The site on this target, a UTRA domain-containing protein from Rhizobium, poses a mixed chemical problem. An exposed β-strand edge offers backbone hydrogen bonds, the surface beside it is largely nonpolar, and charged residues dot the rim. A binder has to pair with the strand while fitting side chains against everything around it.

Target sequence: SLKVQGFDATMRIVELTAIDTPSAFIPLFGKKCALLERLHVVNDEPIALGRSFLPAFMAELEREIAEQQPTYALLKDKAGADIVSAEIAIGARPGPPRVTSLIGTAESAVLLVLERSSYFETGACAEKSEFFIRPERYQFVLGSRMPDR

Starting 72-residue minibinder: MEEELTVEELIRLLERRRDELPDLAFEFAHDIAAESGEDIEYLSVPIRVDEEENRIKITIEFSTSSRKEEEE

The predicted pose of the binder on its target:
């Protein structure tokens, strides 16, 4: 299926768990949130790592379901609510050691970083996500395949 | 091996192709609307460059409707 990433990549769960919410995100999610980390893989090659901080109830997702759907679909299934806005920031910076290790790039390799914050119609935060992407896969963030455009 | 891009080089690459960035926002909103079986009623995608943080920021605001498309 088509996603913000624009690939027919498969996903492998790296982490899906409840955590104590980082202090910066407590106003958004309360004291507990869910951490979902997924490795995006094309032909057995990791090309990106997604890290999503989500409402706490998302920690109860079954891993099999989380491996098959984009974050907004998972949120719809569990919350029954629609996302109506987002802010996306696209930049580049050296990858943290954990990220470069998981993706298989050189230590401190520069990665594309797409940050996304999404919001439900109530104004509540639906996600705070980071996507670390191999630079040679920059087309992944450009969305060049608009169907009727 | 020096197959690495600097931060600056990568941002310049994205800036050269920034006319393609609205496609990202449109795909995001369209996929969400499709997941709910709805049509996009409104879509606004302001784009700006944050020079201090060397980032391209895209704000996406949209609404969907499956019951408001009665106008003919």
């Amino acid at each position: 299926s088509l996603k913000v990433q624009g690939f027919d990549a498969t996903m492998r769960i790296v982490e899906l768990t409840a955590i104590d919410t980082p202090s910066a995100f407590i106003p958004l999610f309360g004291k507990k949130c869910a951490l979902l980390e997924r490795l995006h893989v094309v032909n057995d090659e990791p090309i990106a790592l997604g890290r999503s901080f989500l409402p706490a109830f998302m920690a109860e997702l079954e891993r099999e379901i989380a491996e098959q759907q984009p974050t907004y679909a998972l949120l719809k299934d569990k919350a029954g609510a629609d996302i109506v806005s987002a802010e996306i920031a696209i930049g580049a910076r050296p990858g943290p050691p954990r990220v470069t290790s998981l993706i298989g790039t050189a230590e401190s390799a520069v990665l594309l970083v797409l940050e996304r914050s999404s919001y439900f119609e109530t104004g509540a935060c639906a996600e705070k996500s980071e996507f670390f992407i191999r630079p040679e896969r920059y087309q992944f963030v450009l969305g060049s395949r608009m169907p009727d455009r | 091996m020096e197959e690495e891009l600097t931060v600056e080089e990568l941002i310049r690459l994205l800036e050269r192709r920034r006319d393609e960035l609205p496609d990202l926002a449109f795909e995001f909103a369209h996929d969400i609307a499709a997941e709910s079986g709805e049509d996009i009623e409104y879509l606004s995608v302001p784009i700006r460059v944050d020079e201090e943080e060397n980032r391209i920021k895209i704000t996406i605001e949209f609404s969907t409707s499956s019951r408001k498309e009665e106008e003919e």

The binder lays its third strand along target residues V84 to I90 and its first helix across the neighboring surface. All structures and effects described here are model predictions, untested by experiment.

Against the starting design, L24F likely ties on binding. In the binder's helix, L24 rests on target V141, whereas the phenylalanine reaches target I88 and L114 instead. Trading one nonpolar contact for others seems to bring no net gain, so leucine stays.

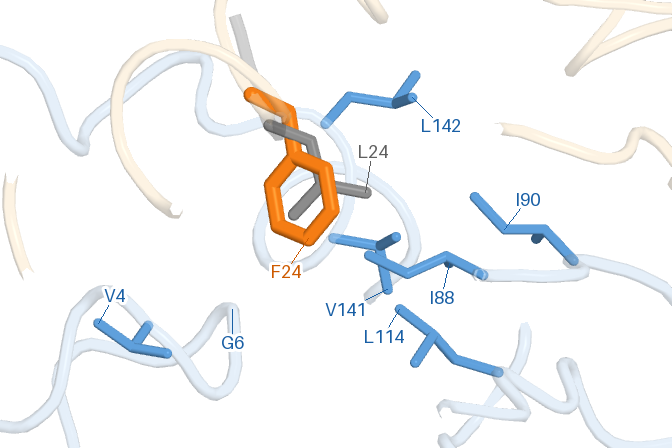
L24F near target I88, L114 and V141, with the old side chain gray, the new one orange and target residues blue, as in all the close-ups. Dashes in these pictures mark polar contacts in a single prediction; only those that persist from model to model count as bonds in the text.

Following I60V, the complex shows greatly improved predicted binding. This strand residue keeps its backbone hydrogen bond and packing with target A86 but loses touch with target I88. Elsewhere, binder N54 gains a backbone bond to target A92, and binder L21 and L24 pick up target I90 and L114. The smaller side chain may let both strand and helix settle more closely. This variant becomes the running best.

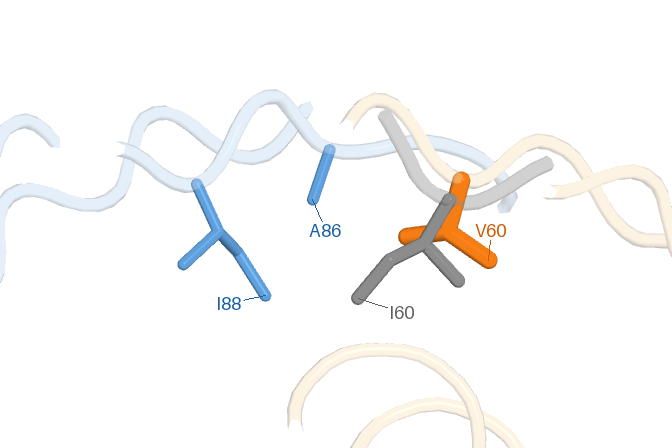
I60V beside target A86 and I88.

The next mutation is I56V, and the predicted outcome is a steep decline. Either residue makes the backbone bond to target I90, but the bond from binder N54 to target A92 disappears. The extra carbon of isoleucine may support this end of the strand, so I56 is retained.

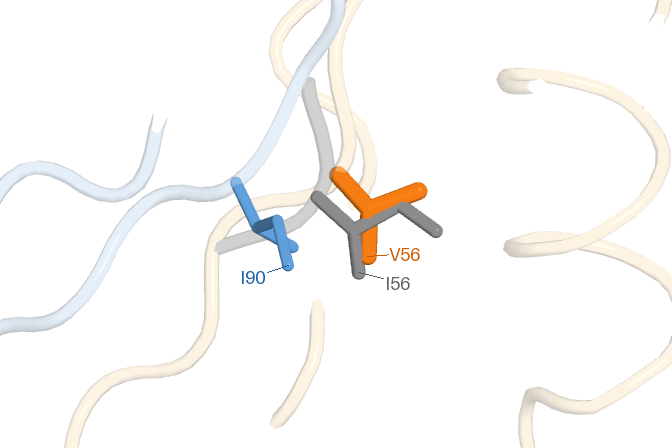
I56V beside target I90.

With T59R, the binder is expected to hold the target about as tightly as the running best does. Threonine and arginine both only graze target A86 and E87. The nearby glutamate looks like a salt-bridge partner, but no such pair forms, and the mutation is not kept.

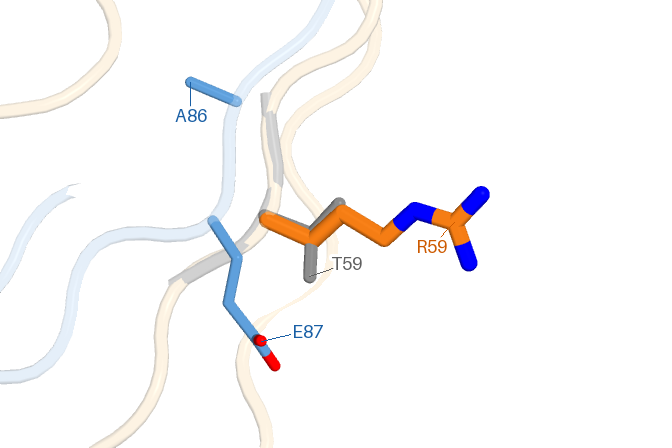
T59R near target A86 and E87.

If E20L is introduced, binding is predicted to weaken. Binder E20, on the helix, brushes target L142 and G143, while leucine finds no lasting contact. Binder R17 also loses target L142, and binder L21 loses target I90. Having a nonpolar neighbor is apparently not enough to make leucine useful here.

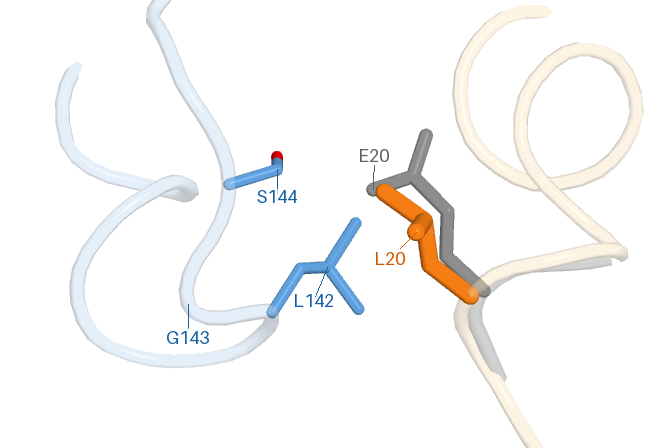
E20L near target L142, G143 and S144.

Against the running best, L21Y likely loses by a wide margin. The helix leucine packs against target I90, but with tyrosine the model cannot place the binder reliably. A bulky ring with a hydroxyl may not fit this space, though there are no dependable new contacts to confirm that.

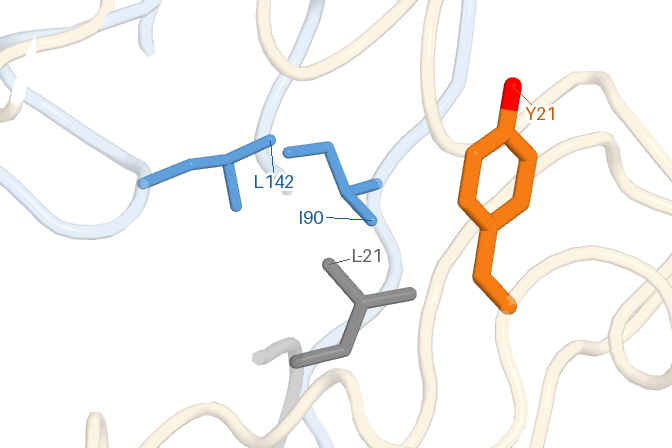
L21Y laid onto the earlier design's pose, with target I90 and L142.

Following E27Q, modelled binding is essentially unchanged. Binder E27 packs against target R145 and forms a salt bridge with it, whereas glutamine holds no steady partner. That ion pair seems to contribute little, as is common for solvent-exposed charges. The running best keeps E27.

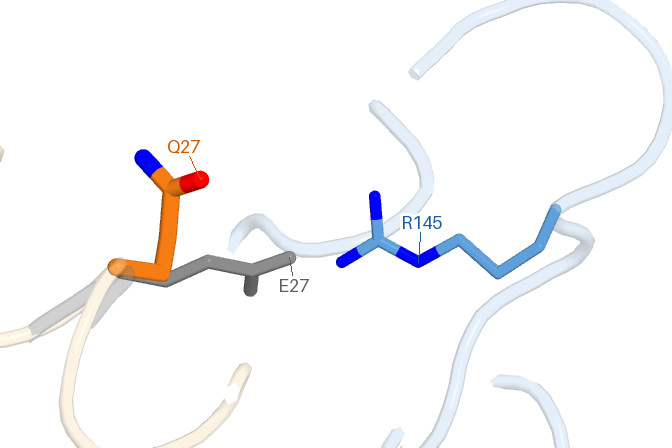
E27Q beside target R145.

For F28E, the predicted outcome is a severe drop in binding. Binder F28 projects from the helix into a patch formed by target Y72, I83, A86 and R116. Glutamate leaves the complex without a trustworthy pose. It could in principle pair with the arginine, but removing the ring and putting a charge among nonpolar groups probably costs far more.

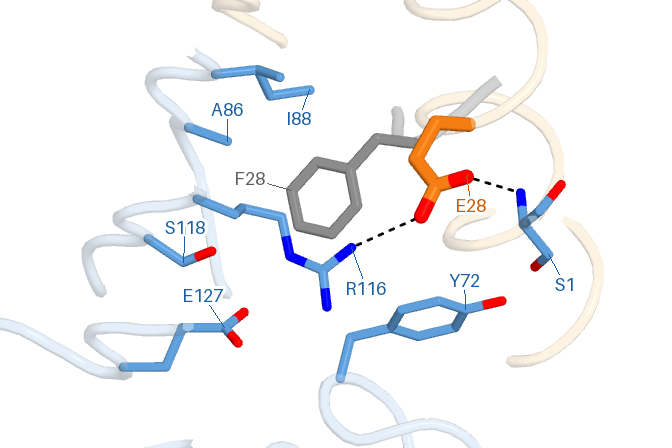
F28E among target Y72, A86, R116 and E127.

With V7P, the binder is predicted to grip the target more tightly. Proline keeps valine's contacts with target A92 and V110. Binder I11 gains target A92, and binder L14 shifts from target I90 and G91 to Y138 and V141, while binder L21 loses I90. Proline is well suited to the first turn of a helix and may help seat this one differently. The running best is now V7P/I60V.

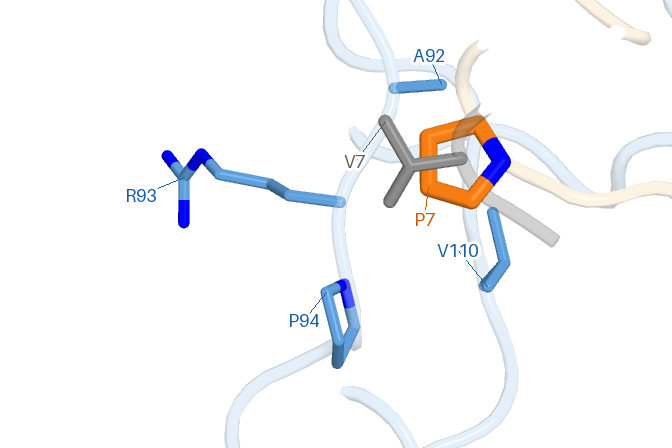
V7P beside target A92 and V110.

If S36E goes in, binding is expected to weaken sharply. Binder S36, at the far end of the helix, hydrogen-bonds to target K76. Glutamate packs against K76 and bonds to the backbone of target I83, but it also brings its charge close to target D82. Binder L14, E20 and L21 lose contacts with target V141 or L142. Repulsion and extra bulk plausibly disturb the helix.

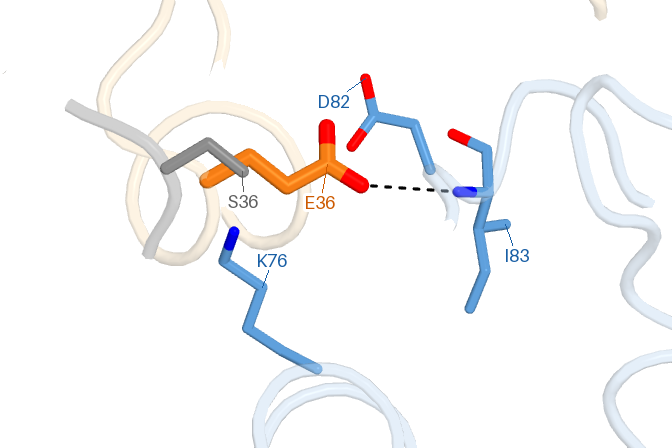
S36E among target K76, D82 and I83.

Against the running best, V60R likely loses heavily. Valine sits on target A86 within the paired strands, and arginine yields no credible docked arrangement. Since even isoleucine fares worse than valine, the space probably has little room for a long, charged side chain.

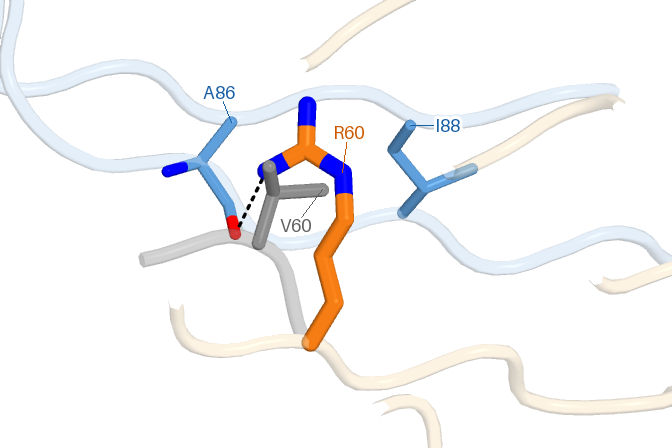
V60R near target A86 and I88.

Following F62H, the complex shows badly impaired binding in the model. Binder F62, on the strand, packs against target I83 and V84. Histidine preserves the packing and backbone bond with V84, but exchanges packing on I83 for a hydrogen bond to its backbone. That polar contact seems a poor substitute for covering a nonpolar side chain.

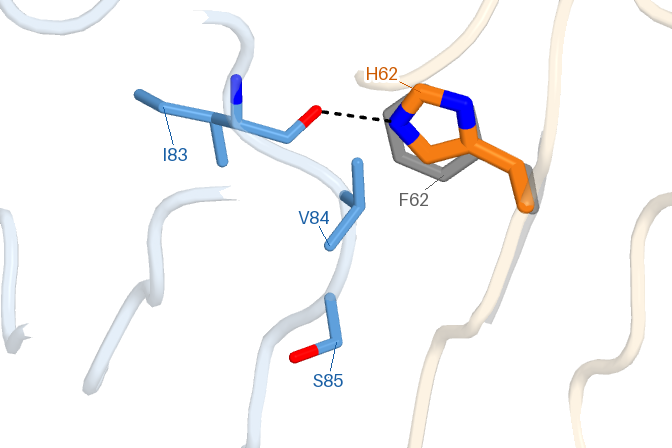
F62H beside target I83, V84 and S85.

With E20D, the computed outcome is a large decline. In the current running best, binder E20 packs on target L142. The shorter aspartate makes no stable contact, and binder L14 loses target V141. Aspartate is also a poorer helix former. Given that leucine loses here too, glutamate may work by combining reach with a polar tip.

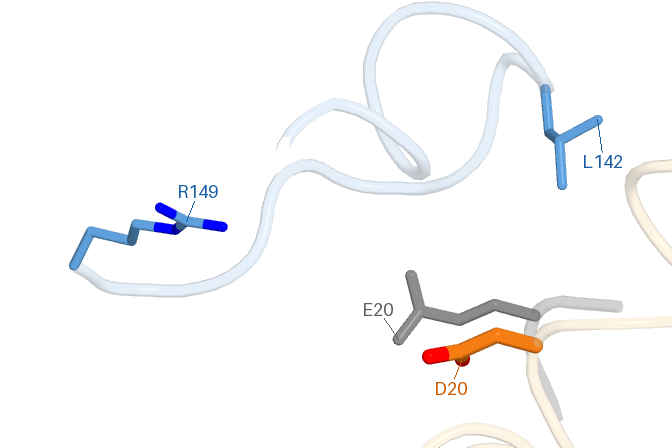
E20D near target L142 and R149.

L10G gives a binder predicted to hold the target far more loosely. Binder L10 nestles among target A92, L112 and P135, while glycine scarcely reaches A92 and L112. Binder L5 and L13 pick up P135 and L112, but L14 slips off target Y138 and V141. An unfilled hollow and a floppier helix are both likely costs.

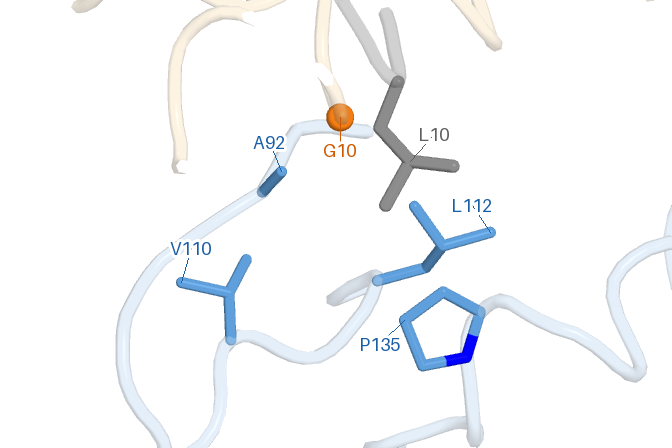
L10G among target A92, L112 and P135.

If F28W is introduced, binding is predicted to improve. Tryptophan retains the contacts with target Y72, I83, A86 and R116 and extends to S118. Binder E35 gains packing on Y72, although binder D31 loses its hydrogen bond to it. The broader ring probably covers this patch more fully, consistent with the result for glutamate. The running best becomes V7P/F28W/I60V.

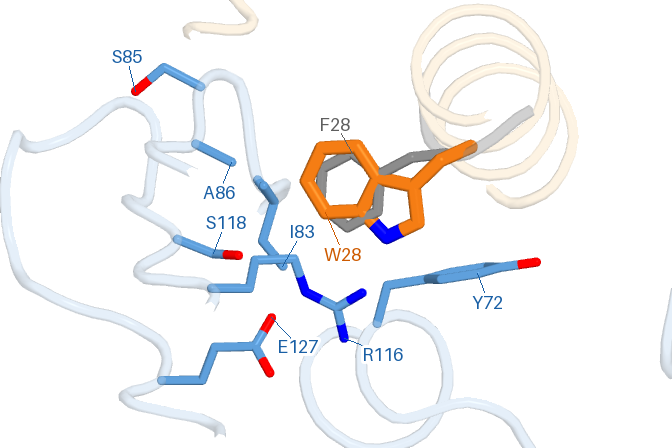
F28W among target Y72, I83, A86, R116 and S118.

Against the running best, I58F likely loses on binding. Phenylalanine keeps this strand position's backbone bond and packing with target I88 and adds contact with target I90. The contacts don't explain the decline, though a ring may crowd the junction or suit the strand less well than isoleucine.

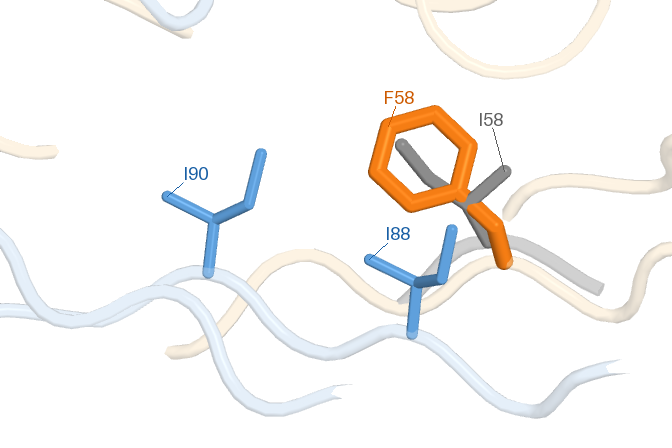
I58F beside target I88 and I90.

The best design overall is V7P/F28W/I60V, with a confidently modelled interface and much better predicted binding than the start.

Final sequence: MEEELTPEELIRLLERRRDELPDLAFEWAHDIAAESGEDIEYLSVPIRVDEEENRIKITVEFSTSSRKEEEE

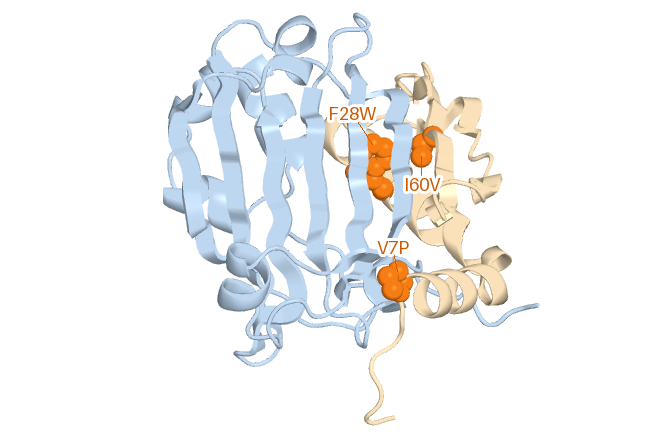
The final complex, with the target pale blue, the binder pale orange and the side chains that differ from the start as orange spheres.

The predictions favor a binder that pairs with the target's edge at V84, A86, I88 and I90, using carefully sized nonpolar residues: isoleucine at binder positions 56 and 58, valine at 60 and phenylalanine at 62. On the helix, they favor proline at 7, leucine at 10 against target A92, L112 and P135, leucine at 21, and a large aromatic at 28, with tryptophan the best tried. Glutamate at 20 and the small, neutral serine at 36 are worth preserving, while positions 24, 27 and 59 tolerate the substitutions tested.

The things to avoid are charges at binder positions 28 and 60, an acid at 36 beside target D82, a polar ring at 62, bulky rings at 21 and 58, and trimming the side chains at 10, 20 or 56. Extra contacts alone do not guarantee better predicted binding, so each side chain needs to match the space it occupies.